Scientist: The target is chloramphenicol acetyltransferase from Selenomonas, possibly just one domain of it: MGRYSSLAYKISIDIGMDHLYRCITTYPPHKILPSGYHTTDASTINPAADPLIRHQMIIGSDVWIGATAQLLGSIHIGNGAVIGAGAVVAKDVPPYAVVVGNPARIIKYRFDEETITRLQRIKWWNWPKENIETFIPQFNDDMTGFLDRFDPGIQKEEYDETAAAVHELRAHGYHISYFIPDFEIPIPYCVWPRVIDSFLAAYTEQDKAALVIAMPHVEDVDAYANAIASRITEAGERTPLILSHRCSAQMPFSVAALRASDTYITTREHIASVAVDYAADAGISIRYGLDHGALVFPPIKNENTAR

The starting design is a minibinder of 73 residues: EEEEVTDEEFQRALARVLRSRRKSAADSSDPDVAGIDLSGFLSALARALADASADGRYRLDRDGRLKRSKVPD

Predicted starting complex, target first:
Amino acid sequence: MGRYSSLAYKISIDIGMDHLYRCITTYPPHKILPSGYHTTDASTINPAADPLIRHQMIIGSDVWIGATAQLLGSIHIGNGAVIGAGAVVAKDVPPYAVVVGNPARIIKYRFDEETITRLQRIKWWNWPKENIETFIPQFNDDMTGFLDRFDPGIQKEEYDETAAAVHELRAHGYHISYFIPDFEIPIPYCVWPRVIDSFLAAYTEQDKAALVIAMPHVEDVDAYANAIASRITEAGERTPLILSHRCSAQMPFSVAALRASDTYITTREHIASVAVDYAADAGISIRYGLDHGALVFPPIKNENTAR
Amino acid sequence: EEEEVTDEEFQRALARVLRSRRKSAADSSDPDVAGIDLSGFLSALARALADASADGRYRLDRDGRLKRSKVPD
């Protein structure tokens, strides 16, 4: 859930296995099997019938969810959305949409399209807390003043070598996953070794899969780069592609490279959460890296390969 | 006029670049030469394509795309 979102009383969030209505029975398989059913047997779901199965709900920043609302399935609620009291939401909600009813439907937007676009460029919810506390109250009822002060406008993109490499790899059939490790979290609490090892275990050089790692600006960044390189070497010679780029102290990732990617891998670590909003805006796939489990990477589809 | 680099040409160049970077990382005591860094990656690919070609006409265009020139110098 993003920053500055508000949840009212008695909200239901139901994330998980829907009933499979195309099987012999709609009766849930997990009620037949003991605890742990859904951790080991993805074969009961037909991935070819739904290759984009989501296993998470994403709630943006500045979202207001009214009392007794029901959020069903793996959905994305966009930044600034309002979910009316008692609403039953089973589909993605666009940014700044106001939805009500059962089934929930958009009854309006909070602002006009230009204002929404400018707010989405500003992304004030990502500012340092001090800046939010200083500037949001000053402009609280002066939207025009706020937008004119803080909207950078449409920026001309400068050359980004990482984004160019991502584009070139994709032009040759690579599926690009983008990942931001948190090197400030010590072993064994950090997640990044498991993300890398799971990627190395899931793919080979033949899968045309690439993991692009945004290396945060930390003192020991070279030691972490060597640790990653050692994991690749230990995995053998037929590994998928893993590449890295260095990031500045001001920005822990490349927005251009993220937008060019196919998938963003998020974790519960704070450094990863900022990029979720950018990934959602770009409409790229978002996957959650687990703290104590292997991240499940899907098979790479050869969409242009005839068999 | 320019042509796109084929997937086969790209894969051969990529394999050469990755092997070269792995060798350089093994020979260096400097941790920043880990062999996975994207710095200079596209330029290294362009050089690998040029070295493997008898005509040597591979370059990066203004958008960072690998191209092959049809017209020799």

How does it sit on the target?

Colleague: The structures and binding outcomes here are all computed predictions, not experimental measurements. The binder's first helix lays F10, L14 and L18 across target residues E168, L169, H172, Y174 and L241. In the following loop, binder I36 and L38 form backbone hydrogen bonds with S244 on a target strand. The second helix sets F41 against target L243 and L42 against target A164, A165 and E168, while binder R65 and L66 also hold that glutamate.

Scientist: In the first round, does Q to E at position 11 strengthen the binder's hold?

Colleague: No, predicted binding stays roughly where it was. Glutamate, like glutamine, rests against target Y174 and hydrogen-bonds to it, probably because the two have similar reach and both can accept a hydrogen bond. The starting design remains the running best.

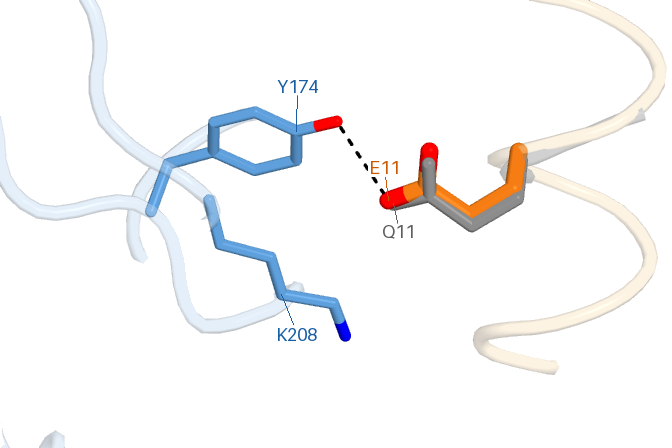
Q to E at position 11, with the old side chain gray, the new one orange, and target Y174 and K208 blue. Throughout, dashed lines are the polar contacts of just the one model drawn; the discussion ignores those that don't recur across predictions.

Scientist: Consider G to R at position 40 with L to N at position 66. Do they raise, lower or preserve binding?

Colleague: They lower it in the model. Binder N66 keeps the contacts with target E168 and adds a hydrogen bond, but R40 loses the backbone bond that glycine makes to target E161. Contacts also shift elsewhere, with binder R22 reaching target E237 and binder D37 leaving target R246. Glycine's flexibility may suit this loop, though the two replacements cannot be judged separately.

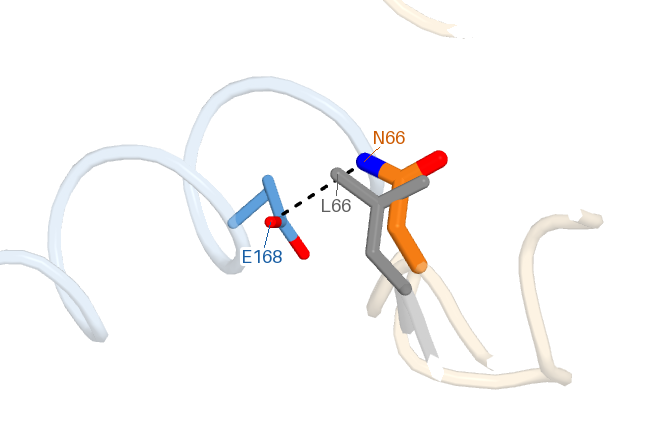
L to N at position 66, beside target E168.

Scientist: Is R to E at position 65, together with L to K at position 66, harmful or helpful?

Colleague: Harmful, by the prediction. Binder R65 forms a salt bridge with target E168, and L66 touches that residue and bonds to it through the backbone. Neither newcomer keeps a stable contact. An acid facing an acid plausibly disfavors the approach, but the lysine could contribute too.

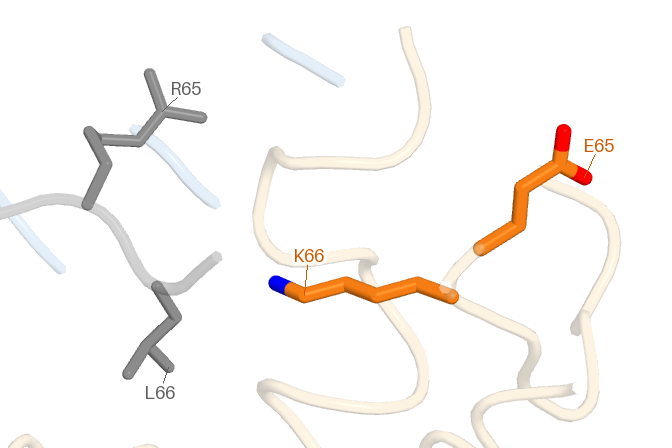
R to E at position 65 and L to K at position 66, with the old binder laid onto the new pose.

Scientist: Quick question: does D to H at position 7 make it bind better?

Colleague: No, computed binding stays about the same. Histidine keeps the hydrogen bond to target H172 and also leans against it, while the salt bridge to target K208 disappears. Either that bridge is worth little or the new packing makes up for it.

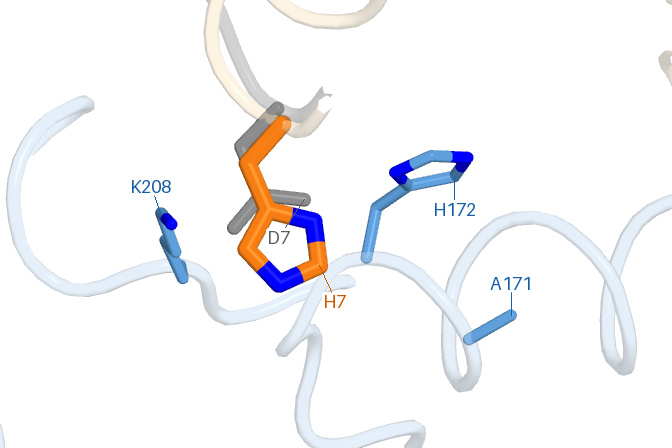
D to H at position 7, with target A171, H172 and K208.

Scientist: How does a variant with D to Y at position 7 and F to Y at position 41 compare with the running best?

Colleague: Its predicted affinity falls far short. The binder can no longer be placed reliably, so there are no new contacts to interpret. Binder F41 normally lies against target L243, where an added hydroxyl might be costly to bury, but the bulky ring replacing binder D7 could also be responsible.

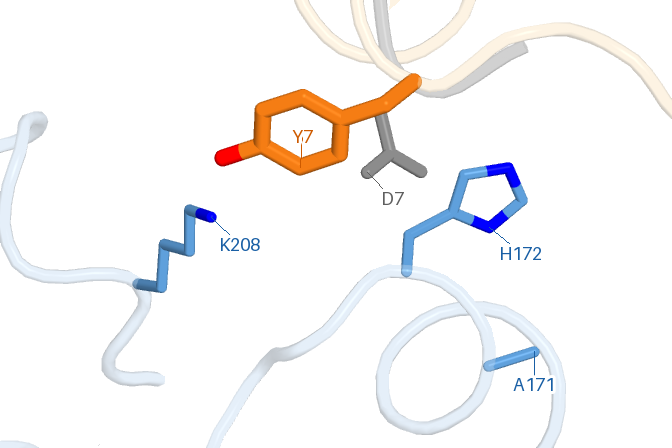
D to Y at position 7, with target A171, H172 and K208.

Scientist: Does I to T at position 36 strengthen the hold?

Colleague: No, modelled binding is roughly unchanged. Threonine keeps the backbone pairing with target S244 and adds another hydrogen bond to it, while its packing moves from target I228 and S244 to I242 and L243. Binder D37 loses its salt bridge. The backbone pairing may matter more here than the exact side chain.

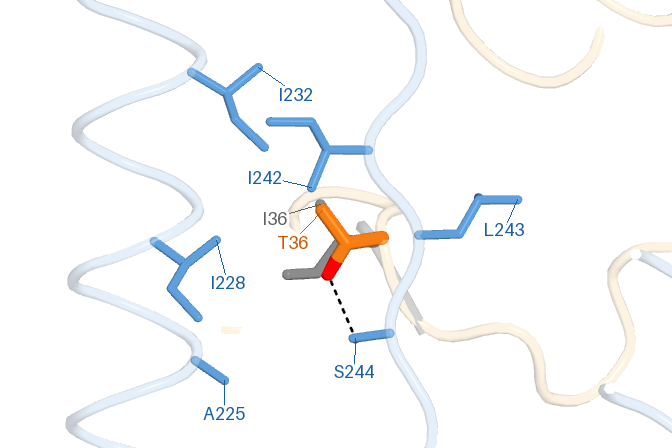
I to T at position 36, among target A225, I228, I232, I242, L243 and S244.

Scientist: Consider L to N at position 14. Does it raise, lower or preserve binding?

Colleague: It lowers predicted binding sharply. Leucine's packing against target Y174 gives way to a hydrogen bond, which seems a poor exchange for nonpolar contact with an aromatic ring. Binder D37 again loses its salt bridge, but the previous round tolerates that loss.

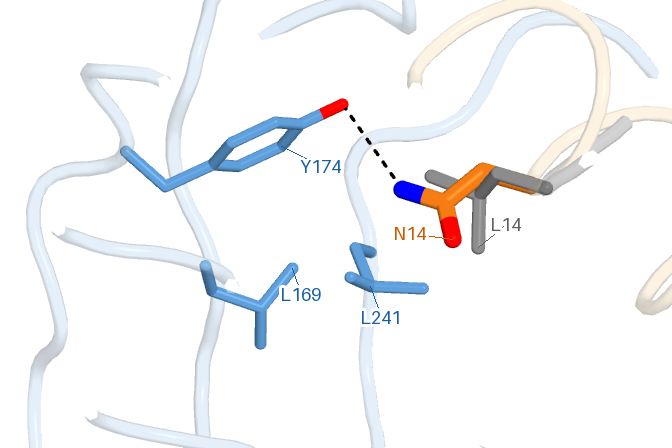
L to N at position 14, with target L169, Y174 and L241.

Scientist: Is F to N at position 10, with L to Y at position 42, harmful or helpful to the complex?

Colleague: Very harmful in the model, which finds no trustworthy bound arrangement. Binder F10 covers target E168, L169 and H172, and binder L42 fits against target A164, A165 and E168. Asparagine may leave the first patch bare and tyrosine may crowd the second, but this round cannot separate those effects.

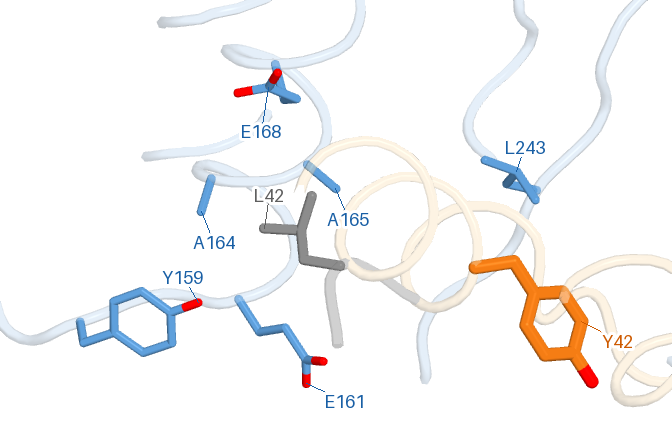
L to Y at position 42, laid onto the earlier pose near target A164, A165 and E168.

Scientist: Does F to I at position 10 alone make it bind better?

Colleague: No, it is predicted to bind worse. Isoleucine retains only target H172 among the ring's partners. Binder L14 picks up target L169, but binder Q11 lets go of target Y174. Being hydrophobic is apparently not enough, and the ring's breadth probably matters.

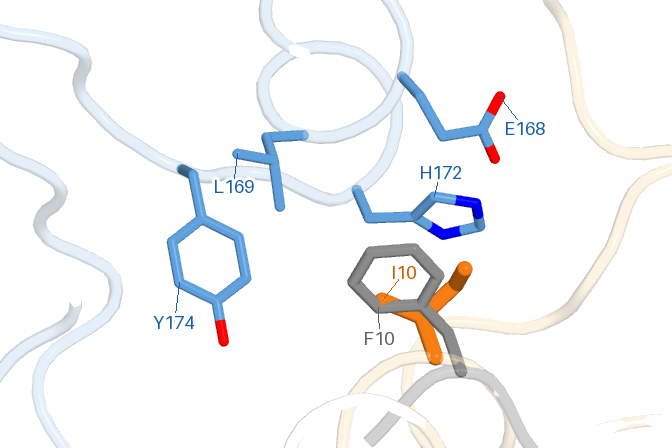
F to I at position 10, with target E168, L169, H172 and Y174.

Scientist: How does D to G at position 37 compare with the running best?

Colleague: It matches it closely in computed affinity. The salt bridge to target R246 goes, and glycine only grazes target S244. That suggests the bridge adds little, as is common for charge pairs that water can solvate.

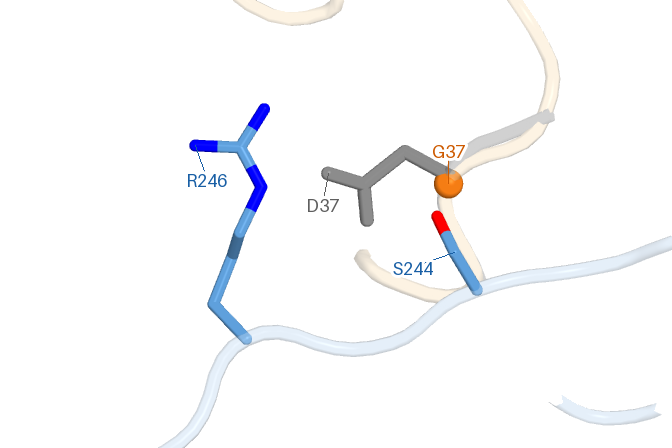
D to G at position 37, with target S244 and R246.

Scientist: Do D to F at position 37 and F to R at position 41 strengthen the hold?

Colleague: No, predicted binding gets much weaker, and the binder's placement becomes uncertain. Since binder D37 appears dispensable, one suspect is the charge replacing a ring against nonpolar target L243. Still, tolerating glycine at position 37 does not mean tolerating phenylalanine.

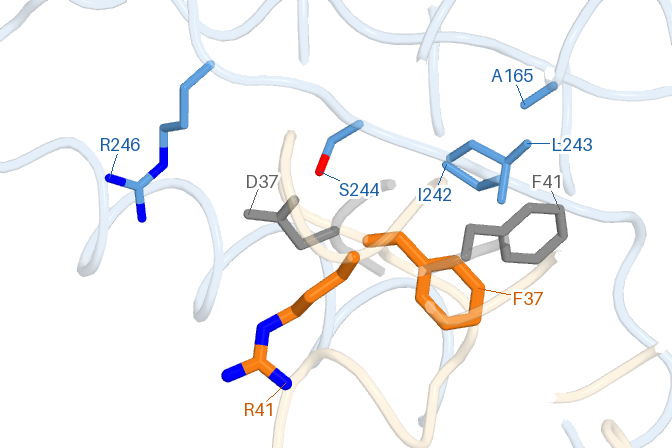
D to F at position 37 and F to R at position 41, with target A165, I242, L243, S244 and R246.

Scientist: Consider L to R at position 18. Does it raise, lower or preserve binding?

Colleague: It raises predicted binding, and this variant becomes the running best. Arginine keeps leucine's contact with target L241 while hydrogen-bonding to the backbone of target T239 and P240 and to the T239 side chain. Its long stem can serve as a nonpolar surface while its tip donates to backbone carbonyls, which likely explains the gain. Elsewhere, binder L14 reaches target L241, while binder V5 and I36 lose some packing.

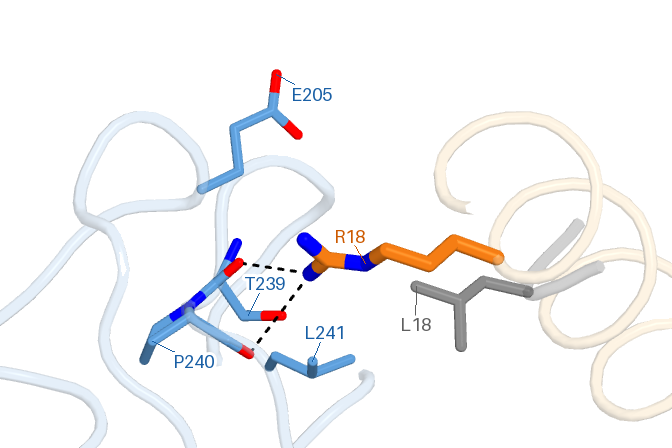
L to R at position 18, with target E205, T239, P240 and L241.

Scientist: With R18 carried forward, is V to R at position 5 harmful or helpful?

Colleague: Strongly harmful, according to the prediction, with no dependable pose. In the running best, binder V5 only brushes target H172, so the contacts do not explain a loss this large.

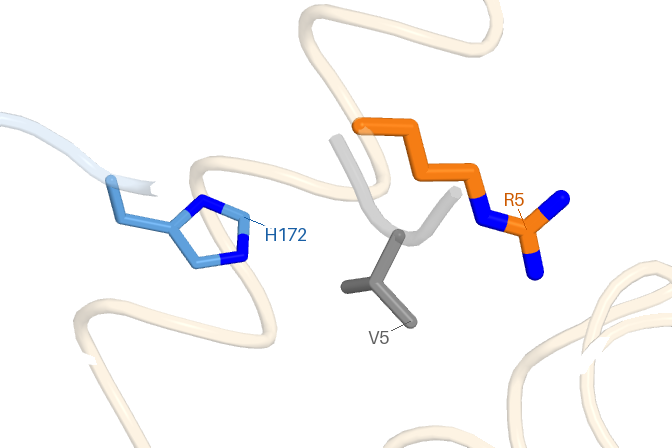
V to R at position 5, laid onto the earlier pose near target H172.

Scientist: Quick question: does R to L at position 18, with P to F at position 31, make it bind better?

Colleague: No, modelled binding is worse. Leucine still meets target L241 but cannot make arginine's bonds to target T239 and P240. Binder F31, like the proline, only skims the surface near target N226. The loss fits the earlier comparison at position 18, though the phenylalanine's own effect is unknown.

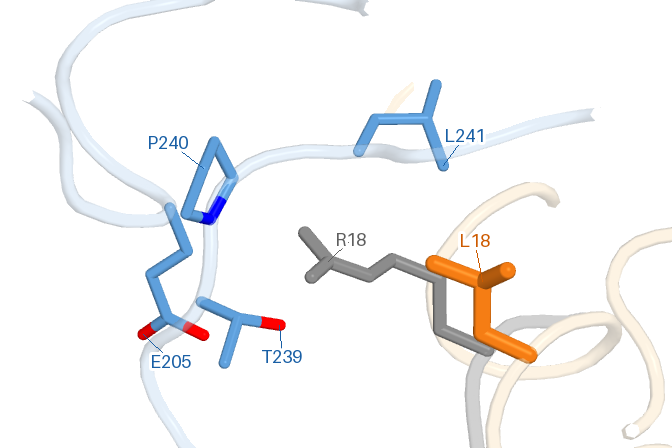
R to L at position 18, with target E205, T239, P240 and L241.

Scientist: How does F to S at position 10, with Q to N at position 11, compare with the running best?

Colleague: It falls far short in predicted affinity and has no reliable placement. Serine removes the ring lying against target L169, H172 and Y174, and asparagine shortens the side chain that bonds to Y174. This agrees with the earlier losses on replacing binder F10, although both replacements may contribute.

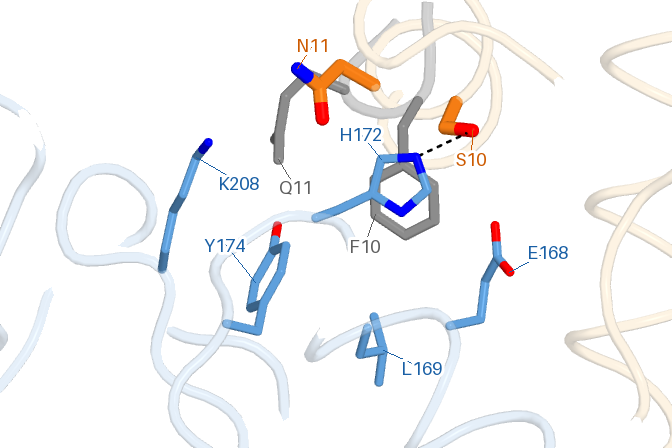
F to S at position 10 and Q to N at position 11, with target E168, L169, H172, Y174 and K208.

Scientist: Do D to T at position 7 and L to M at position 42 strengthen the hold?

Colleague: No, expected binding stays about level, so neither is kept. Threonine exchanges the salt bridge with target K208 for a hydrogen bond to target H172. Methionine still meets target A165 and E168, though not A164, and its flexible nonpolar chain seems a reasonable stand-in for leucine.

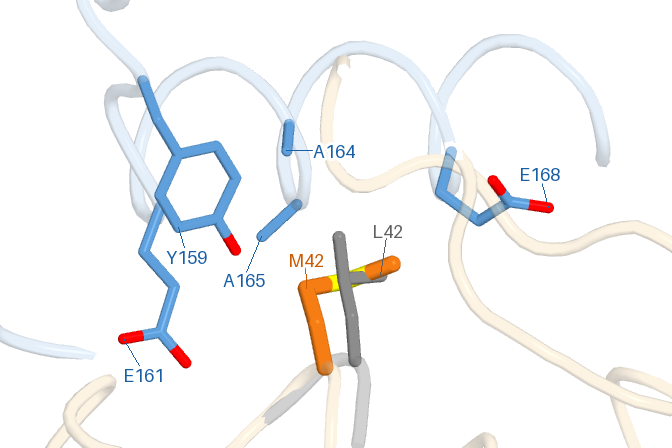
L to M at position 42, with target Y159, E161, A164, A165 and E168.

Scientist: Consider S to R at position 39 with A to L at position 46. Do they raise, lower or preserve binding?

Colleague: They raise it in the prediction, and both join the running best. Serine hardly reaches target E161, whereas arginine rests on target T162. Neighboring binder L38 gains packing with target A165 and gives up packing with S244. Position 46 has no lasting target contact either way. Leucine might stabilize the binder's second helix, but neither replacement can take the credit alone.

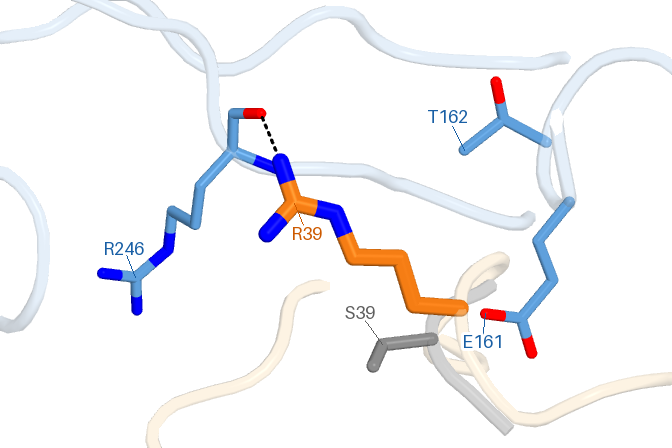
S to R at position 39, with target E161, T162 and R246.

Scientist: Which design is best overall?

Colleague: The one combining L to R at position 18, S to R at position 39 and A to L at position 46. It is predicted to bind far better than the start, with a confidently modelled interface. Its sequence is: EEEEVTDEEFQRALARVRRSRRKSAADSSDPDVAGIDLRGFLSALLRALADASADGRYRLDRDGRLKRSKVPD

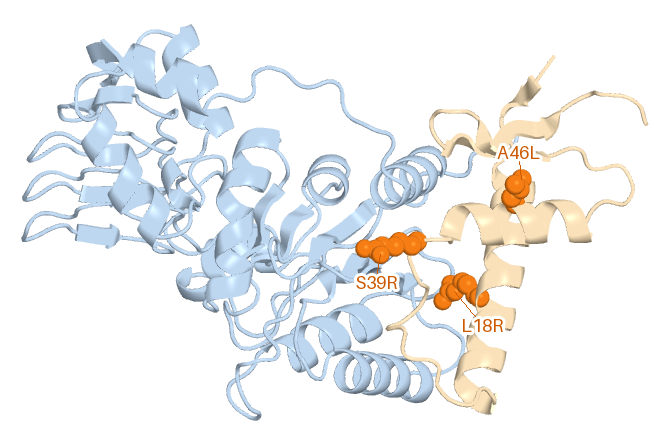
The whole final complex, with the target pale blue, the binder pale orange and the side chains that differ from the start as orange spheres.

Scientist: So what does this target want from a binder?

Colleague: The predictions favor a broad ring at binder position 10 and a nonpolar side chain at 14, together covering target L169, H172, Y174 and L241. At 18 they favor arginine, which combines packing with hydrogen bonds to the target's backbone. The best design also pairs the backbone of binder I36 and L38 with the target strand around S244, keeps F41 and L42 nonpolar, and holds target E161 and E168 through binder G40, R65 and L66. The evidence for positions 40, 41, 42, 65 and 66 comes only from paired replacements, as does the benefit of binder R39 and L46.

Binder positions 7, 11, 36 and 37 each accept at least one replacement with little predicted change, and the salt bridges to target K208 and R246 look optional. The predictions argue against shrinking binder F10, making L14 polar or putting arginine at position 5. More tentatively, they disfavor added polarity at binder position 41 and an acid facing target E168.